# Nanobody replacements against a molluscan M-phase inducer phosphatase

The target was M-phase inducer phosphatase from Mollusca: MDDEMSLIGDGSTSHVLPTINGKNKDLVSISHETMADVLNGVYEESVQECTVIDCRYPYEYEGGHIQGALNLYTQQQISEFIKSQQQKQTTDSLKHILVFHCEFSSERGPKLLRYLRSLDRKENSHRYPYLDFPEIYILEKGYKVFSENQMHLCEPQGYTPMLHKDYSSDLRRFRIRSKSWTEGERKSKIRRSLMSPY

The starting nanobody, numbered sequentially along its chain, was: EVQLLESGGGEVQPGGSLRLSCAASGFTSINFHLSWYRQAPGKQREWVSVIYGLTKTKYAESVKGRFTISRDNAKNTLYLQMSSLRAEDTAVYYCAKLSSSSVDDVDYWGQGTLVTVKP

A model of the two together, with the target as the first chain:
């Protein structure tokens, strides 16, 4: 199949990784095998850097995460990440890709991915369809399935679910923190622009 | 800012072993490439070994079977395990972060650590 015809992002570049059909039809999904291949350097000639964004709450991340992943679970953290990356340059032959996930990649990961994309489009509306981050993937089935199959690529080697009994007070705290940013988002245009990925 | 600091150099007898370390800081991504180089007295710096991402490795022909590159991402540390050392392995060893898959494209160099193999 011609993967160039399913372009998501600025429409000017193709995605370099094998993709799968995932739960989120508006997003470009990769399997845990493909994520492992990226981490193992299989795509070294076409991927200069990969940043994995783990959108789980900190206690989940601390209980085990993909080696080197960043823990970004709020919209403000995503905004700060964007600003920190604007100084990076990519060679014509290599790409810096982003991969988002959460526990199952059904809610928290997709939401923050879409938030990053909406900010990127807003800041680049004058040069549509170009984006600062044209190649973004969602890790299908999230950390749960990744850790079940690829635990050797995790650090620490473990899995703490969001609903773990010992973390119920932490869950309430982080859920409120992420919702308070969402309440602030009602005052912004970002949520209202989710109807178009461009 | 990205910083790379080598350690573990010293004197060793022929046939001996050393393990070099390179402490890395300031990285925000995981699929970047790290490499070892060395510069013998009076010679140009030469590539020794590379690790692409976390696990994919390649070696210069002169060190294959004797040197092993690895990394510990929890400690942000790159290693070079050197064994069956020879006099021609005497050099200042440098770790580096690459800007591409080419070992010629270096973003950041470490300070170097001296390895001396007694004749």
């Amino acid at each position: 199949m011609d993967d160039e015809m399913s372009l998501i992002g600025d429409g000017s570049t193709s995605h370099v990784l094998p993709t799968i059909n995932g739960k989120n039809k508006d997003l470009v999904s990769i399997s845990h095998e493909t994520m492992a291949d990226v981490l193992n350097g299989v795509y070294e000639e076409s991927v200069q850097e990969c940043t994995v964004i783990d959108c789980r709450y900190p206690y989940e991340y601390e209980g085990g995460h993909i080696q080197g992943a960043l823990n970004l679970y709020t919209q403000q953290q995503i905004s700060e990440f964007i600003k920190s990356q604007q100084q990076k340059q990519t060679t014509d032959s290599l790409k810096h890709i982003l991969v988002f996930h959460c526990e199952f990649s059904s809610e928290r990961g997709p939401k923050l991915l879409r938030y990053l994309r909406s900010l990127d489009r807003k800041e680049n509306s004058h040069r549509y369809p170009y984006l600062d981050f044209p190649e973004i993937y969602i890790l299908e089935k999230g950390y749960k399935v990744f850790s079940e199959n690829q635990m050797h690529l995790c650090e620490p080697q473990g899995y703490t679910p969001m609903l773990h009994k010992d973390y119920s007070s932490d869950l309430r705290r982080f859920r409120i923190r992420s919702k308070s940013w969402t309440e602030g988002e009602r005052k912004s245009k970002i949520r209202r622009s989710l109807m178009s990925p461009y | 800012e990205v910083q790379l600091l080598e350690s573990g150099g010293g004197e060793v007898q022929p046939g001996g072993s050393l393990r070099l370390s390179c402490a890395a800081s300031g990285f925000t991504s995981i699929n970047f490439h790290l490499s070892w180089y060395r510069q013998a007295p009076g010679k140009q710096r030469e590539w020794v070994s590379v690790i692409y991402g976390l696990t994919k490795t390649k070696y210069a022909e002169s060190v294959k079977g004797r040197f092993t590159i690895s990394r510990d991402n929890a400690k942000n540390t790159l290693y070079l395990q050197m064994s069956s050392l020879r006099a021609e392995d005497t050099a200042v060893y440098y770790c580096a972060k690459l800007s591409s898959s080419s070992v010629d494209d270096v973003d950041y160099w470490g300070q170097g650590t001296l390895v001396t193999v007694k004749p």

Every structure and outcome here reflects a computed view of the interface, not a laboratory measurement.

## Trial 1: Y52F and S101G

The binder's Y52 in CDR2 and S101 in CDR3 both rested against helical target residue E44, with S101 also hydrogen bonding to it. Relative to the starting design, the Y52F and S101G variant was predicted to bind about the same. F52 kept its contact, while G101 only grazed E44, suggesting that neither hydroxyl was essential. The starting design remained the parent.

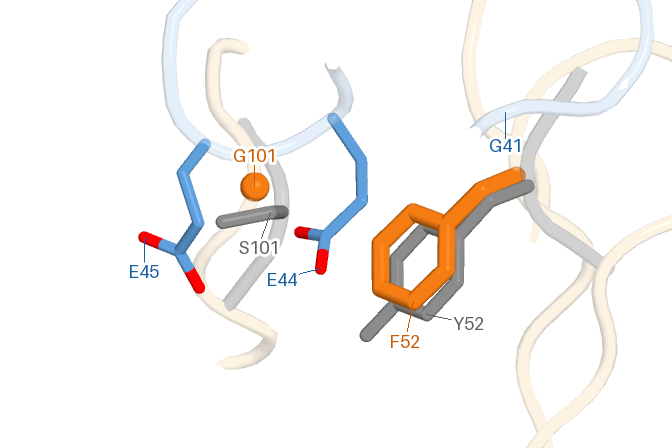
Y52F and S101G near target G41, E44 and E45, with old side chains gray, new ones orange and target residues blue. Throughout, dashed lines are the polar contacts of just the one model drawn; the description keeps to bonds found in a majority of the models.

## Trial 2: N31T

In CDR1, N31 lay against target V38 and C50. Introduced into the binder, N31T improved the predicted affinity and was carried forward. T31 kept both contacts, reached target L39 and hydrogen bonded to the C50 backbone. Binder T28 gained a backbone hydrogen bond to target T51, although binder D107 came near the like-charged target E49. Threonine's short side chain probably held its hydroxyl at a suitable distance from this target strand.

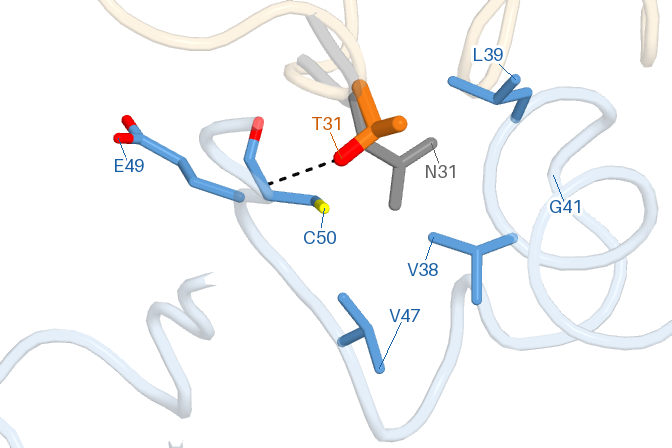
N31T among target V38, L39, E49 and C50.

## Trial 3: I30F and T31D

In CDR1, I30 nestled among target L39, V52, Q67 and G68, and both it and T31 hydrogen bonded to the target's C50 backbone. With I30F and T31D, the modelled grip loosened sharply. No reliable pose emerged. An oversized ring or a partly buried carboxylate could have been responsible, but the two were not separated.

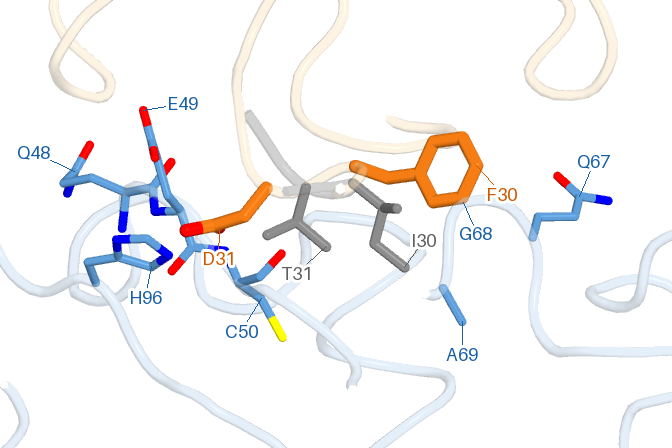
I30F and T31D overlaid on the parent's pose, near target E49, C50, Q67 and G68.

## Trial 4: T31S and L54I

T31S removed a methyl beside target V38, L39 and C50, while L54I reshaped a CDR2 side chain touching target L39 and Q67. Predicted affinity was roughly maintained, and the parent stayed. I54 preserved those contacts and the backbone hydrogen bond to L39. S31 lost touch with L39 but bonded to the V38 and C50 backbones, so a small hydroxyl residue seemed sufficient.

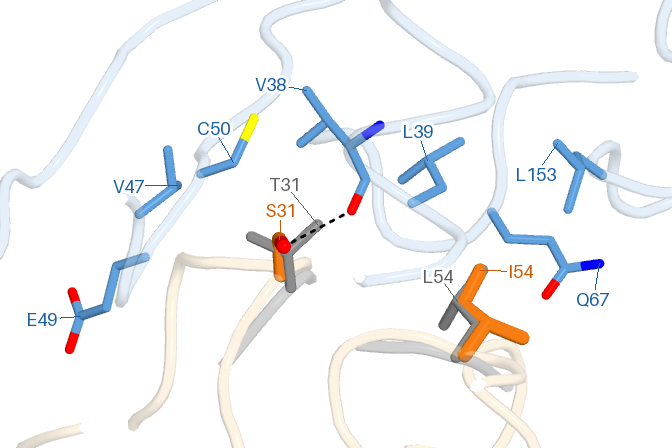
T31S and L54I with target V38, L39, C50 and Q67.

## Trial 5: L54F, T55Y and K56Y

Along CDR2, L54 met target L39 and Q67, T55 hydrogen bonded to target N40, and K56 formed a salt bridge with target E44. Relative to the parent, the L54F, T55Y and K56Y variant was predicted to bind far worse. It could not be placed with confidence. Three adjacent rings may have crowded the target helix, and tyrosine could not supply lysine's charge.

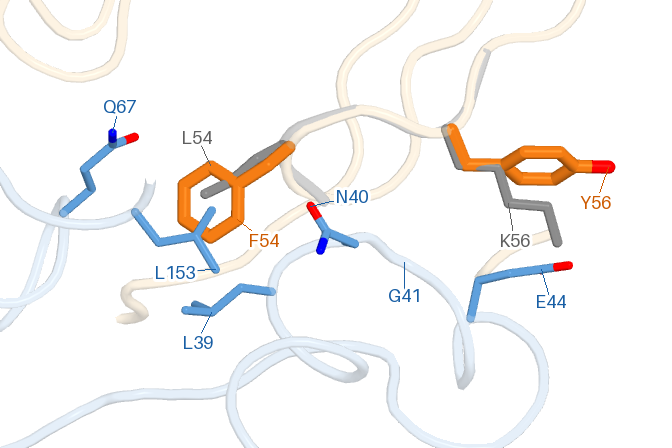
L54F and K56Y overlaid on the parent's pose, beside target L39, N40, E44 and Q67.

## Trial 6: S99A

S99 in CDR3 only brushed target Q48. Introducing S99A left the computed affinity about the same, and it was not adopted. Alanine brushed Q48 too, while binder S29 lost contact with target T51. The hydroxyl at binder position 99 apparently contributed little.

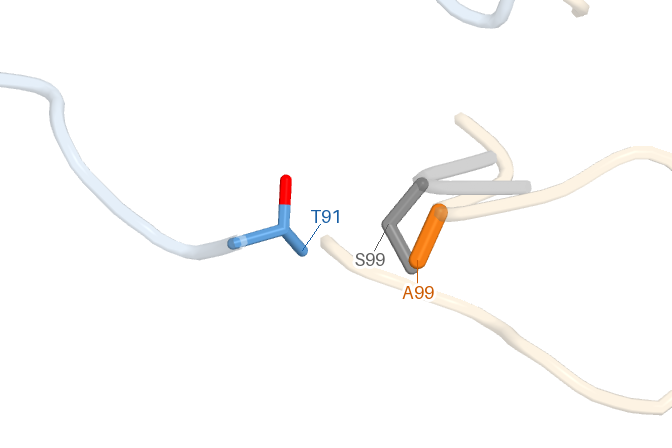
S99A with target T91.

## Trial 7: F32S, H33G and S99K

In CDR1, F32 leaned on target E49 and H33 on target E44, while binder S99 skimmed target Q48. With F32S, H33G and S99K, the predicted grip tightened, and this variant became the parent.

S32 had only faint contact with target Q48 and E49, G33 had no stable partner, and K99 grazed target Q48 and L94. Binder N73 reached target G68, and binder D72 approached the like-charged target E155. Binder T28 lost hydrogen bonds to target T51 and Q85, and binder T31 left target L39. These contacts did not explain the gain. Reduced bulk or added positive charge near an acidic surface might have helped, but no replacement was isolated.

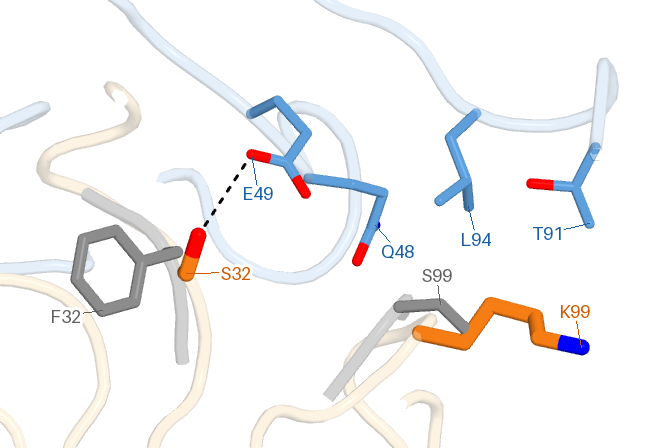
F32S and S99K near target Q48, E49, T91 and L94.

## Trial 8: S29N and D107E

S29N altered a CDR1 residue that hydrogen bonded to target E49 and the C50 backbone, and D107E lengthened a CDR3 residue with no persistent target contact. Predicted affinity worsened, so the pair was dropped. N29 barely reached target C50 and T51, E107 remained unengaged, and binder K97 lost its salt bridge to E49. The weakened polar network around E49 was a plausible cause.

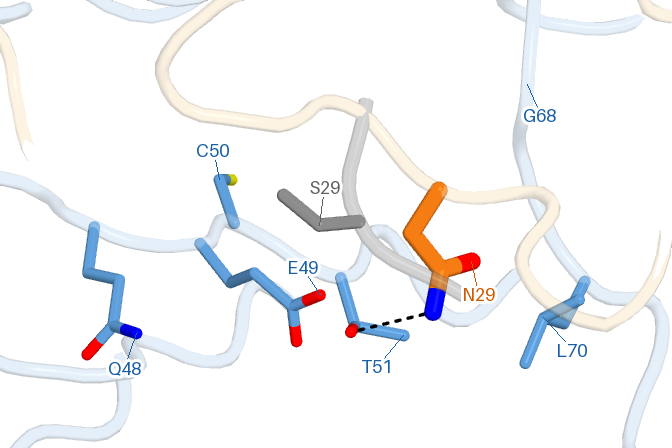
S29N beside target E49, C50 and T51.

## Trial 9: Y52N, K99T and S101N

Binder Y52 rested on target E44, S101 on target E44 and E45, and K99 lightly met target Q48 and L94. Compared with the parent, the Y52N, K99T and S101N variant was expected to bind far worse. Its pose was uncertain. Losing both an aromatic surface and a positive charge near the acidic helix may have mattered.

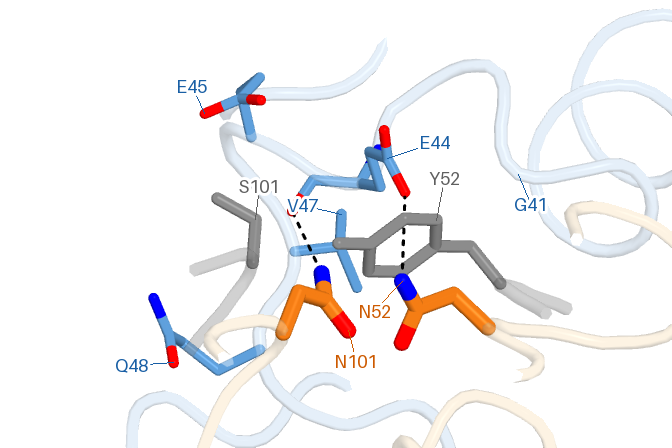
Y52N and S101N near target G41, E44, E45 and Q48.

## Trial 10: T31N, K99A and S100T

Binder T31 touched target V38 and hydrogen bonded to the C50 backbone, while K99 and S100 in CDR3 skirted target Q48. Together, T31N, K99A and S100T compromised the predicted affinity. N31 bonded to the target's V47 backbone instead, A99 stayed marginal, and T100 made no lasting contact. Loss of the C50 bond fitted trial 2, although the CDR3 replacements could also have contributed.

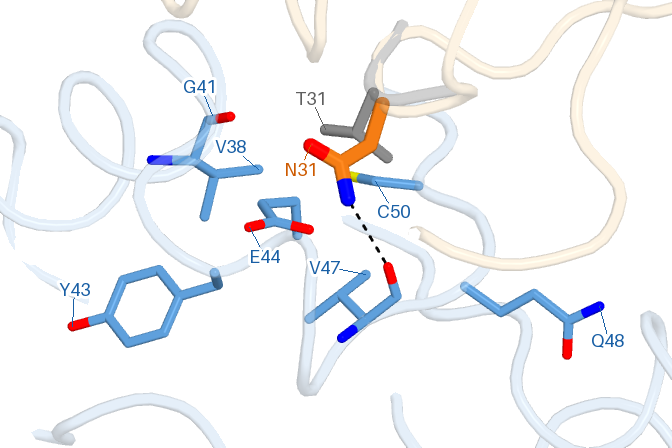
T31N among target V38, V47, Q48 and C50.

## Trial 11: G26R, T55I and S101T

The backbone of G26 in CDR1 hydrogen bonded to target K88, binder T55 bonded to target N40, and binder S101 lay against target E44 and E45. The computed grip of the G26R, T55I and S101T variant loosened greatly. No dependable pose showed why. Isoleucine lacked a hydroxyl for N40, and arginine may have been repelled by K88.

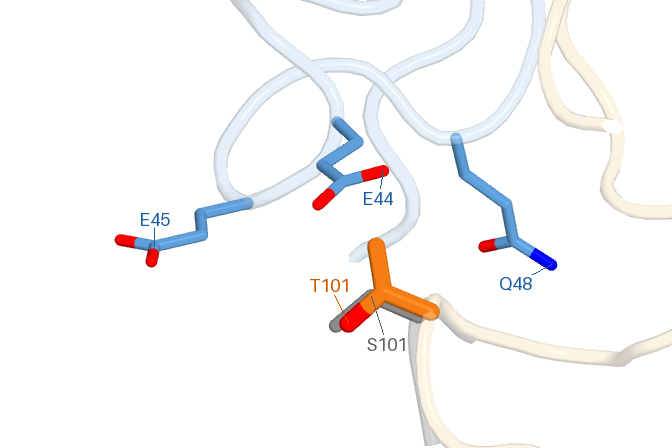
S101T beside target E44, E45 and Q48.

## Trial 12: T28E, S29Y and S101N

T28E changed a CDR1 residue touching target L70, S29Y replaced a hydrogen-bond partner of target E49 and C50, and S101N enlarged a residue against target E44 and E45. Predicted affinity worsened greatly. The binder's placement was unresolved, but a new carboxylate and a bulky ring near E49 were plausible liabilities. S101N, also present in trial 9, could not be excluded.

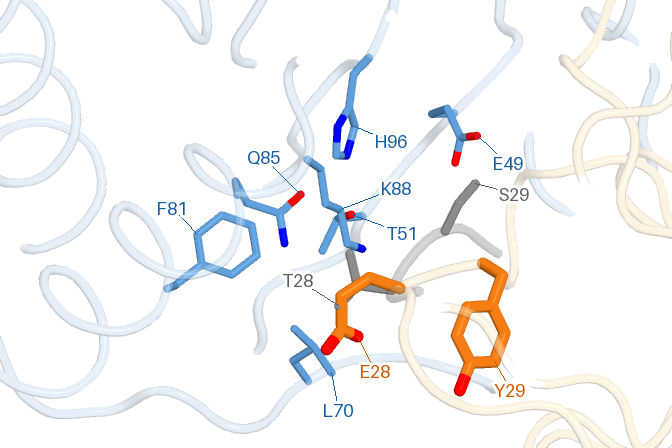
T28E and S29Y overlaid on the parent's pose, near target E49, T51, L70 and Q85.

## Trial 13: T28I and S29N

Binder T28 sat against target L70, and binder S29 bonded to target E49 and the C50 backbone. Relative to the parent, the T28I and S29N variant was predicted to bind better, and both replacements were carried forward.

I28 had no consistent target contact, while N29 lay against E49 and kept the C50 bond. Binder I30 reached target Q67, and binder T55 and K56 gained hydrogen bonds to the target's N40 backbone. In exchange, I30 lost its backbone bond to C50, and binder L54 lost its packing against target L39 and Q67. The gain may have come from resettling both loops. Given trial 8, asparagine at position 29 was not reliably helpful.

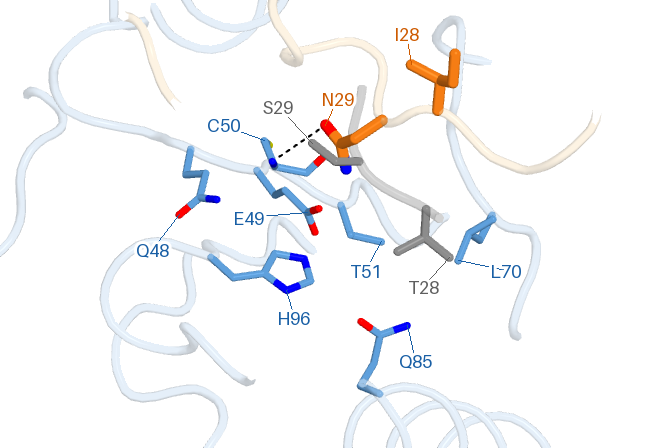
T28I and S29N near target E49, C50, T51 and L70.

## Trial 14: N29S and T31N

Binder N29 and T31 both hydrogen bonded to the target's C50 backbone, and T31 also to that of Q48. Restoring the starting residues through N29S and T31N severely compromised the modelled affinity. S29 reproduced N29's contacts, but N31 traded both bonds for one to the target's V47 backbone, and binder I30 lost target Q67. Alongside trials 2 and 10, this made position 31 the likelier cause.

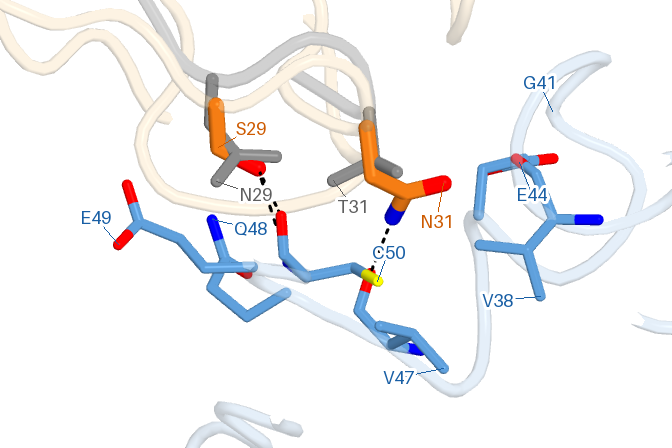
N29S and T31N with target V47, Q48, E49 and C50.

## Trial 15: D107E

D107 in CDR3 had no regular partner on the target. With D107E alone, the predicted grip neither tightened nor loosened appreciably, and the parent stayed. E107 was equally detached. This suggested that trial 8's loss involved S29N in that setting, though the parents differed.

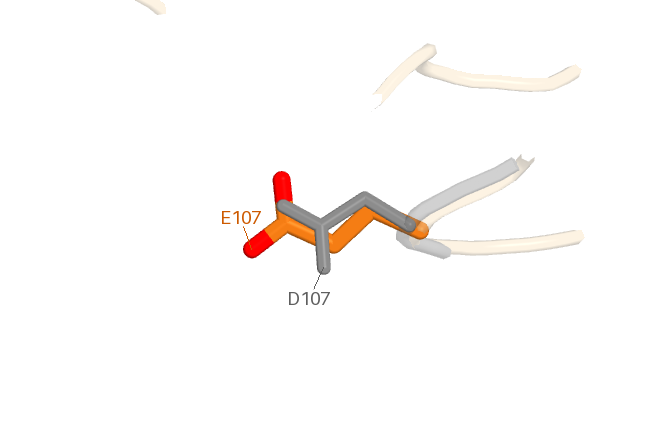
D107E, with no target residue close enough to draw.

## Trial 16: I30E, T31G and S101D

I30E put an acid where the binder met target L39 and Q67, T31G stripped a residue bonded to the target's Q48 and C50 backbones, and S101D altered a contact with target E44 and E45. Computed affinity fell steeply, and no trustworthy pose remained. Each replacement carried a plausible cost: charge against a hydrophobic patch, a missing hydroxyl, and repulsion between acids.

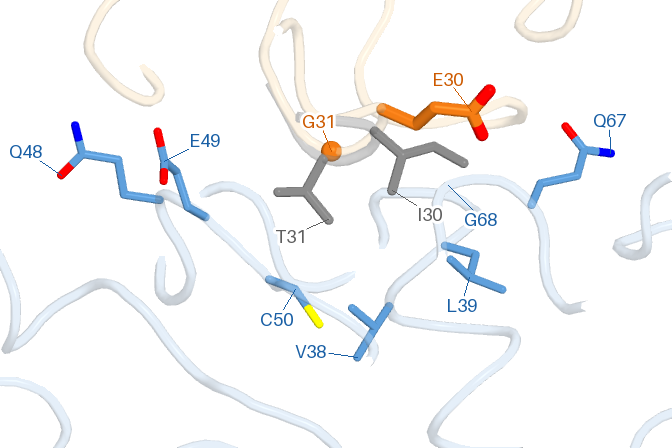
I30E and T31G overlaid on the parent's pose, near target L39, Q48, C50 and Q67.

## Trial 17: G53P

G53 in CDR2 made only glancing contact with target L39, N40 and G41. Relative to the parent, the G53P variant was predicted to bind far worse. Its contacts could not be assigned reliably. Proline restricts backbone angles and lacks an amide hydrogen, so it probably distorted the turn presenting binder residues 54 to 56.

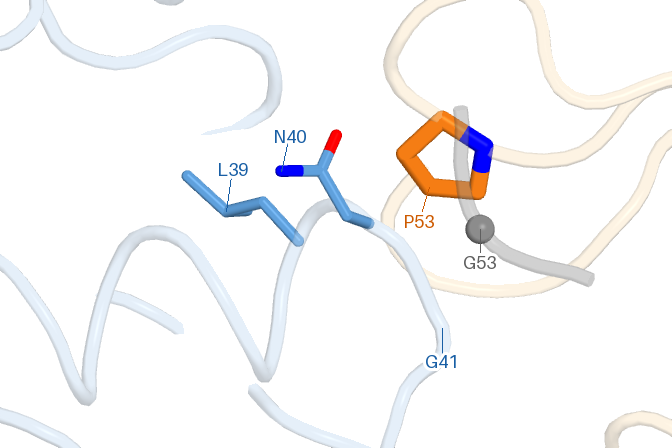
G53P beside target L39, N40 and G41.

## Trial 18: K58R

K58 in CDR2 scarcely reached target E44. Introduced into the binder, K58R roughly conserved the predicted affinity and was not kept. R58 found no stable partner, and binder T55 lost its bond to the target's N40 backbone. Position 58 appeared peripheral enough to accept either basic residue.

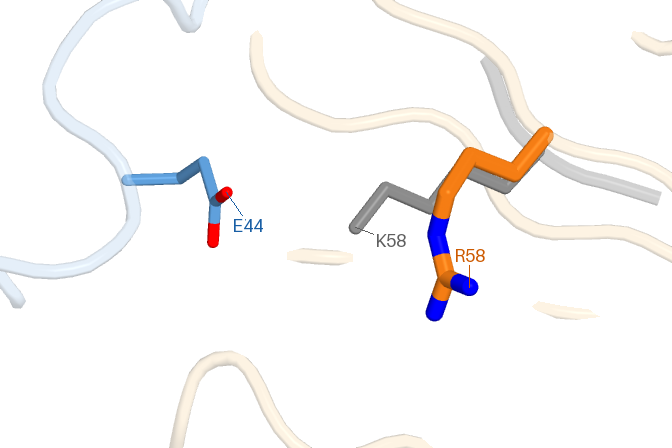
K58R with target E44.

## The resulting design and the target's preferences

The best design came from trial 13 and carried T28I, S29N, N31T, F32S, H33G and S99K. Its interface was modelled with confidence, and it was predicted to bind far better than the start.

Its sequence was: EVQLLESGGGEVQPGGSLRLSCAASGFINITSGLSWYRQAPGKQREWVSVIYGLTKTKYAESVKGRFTISRDNAKNTLYLQMSSLRAEDTAVYYCAKLKSSSVDDVDYWGQGTLVTVKP

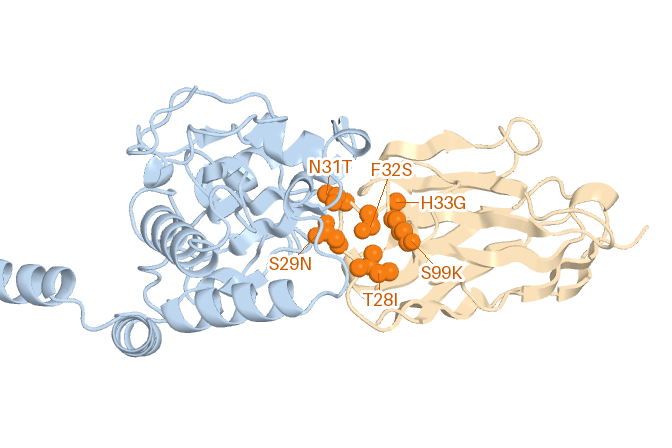
The whole final complex, with the target pale blue, the binder pale orange and side chains that differ from the start as orange spheres.

The predictions favored a CDR1 that hydrogen bonded to the target backbone at Q48 and C50. The clearest preference was a small hydroxyl residue at binder position 31: threonine beat asparagine, and serine appeared tolerable. Binder I30 supplied an aliphatic contact with target L39 and Q67, while position 29 suited serine or asparagine, depending on context.

In CDR2, the favored arrangement kept glycine at 53, leucine or isoleucine at 54 with its backbone bonded to target L39, threonine at 55 for target N40, and lysine at 56 for the salt bridge to target E44. An aromatic residue at binder position 52 and a small neutral one at 101 completed the contacts around E44. Small residues at binder positions 32 and 33 and lysine at 99, whose backbone finally bonded to target Q48, were supported only as a group.

The predictions argued most directly against binder proline at 53 and asparagine at 31. Less certainly, because they came in combinations, they disfavored aromatic bulk at 29, 30 and 54 to 56, and acids at 28, 30, 31 and 101.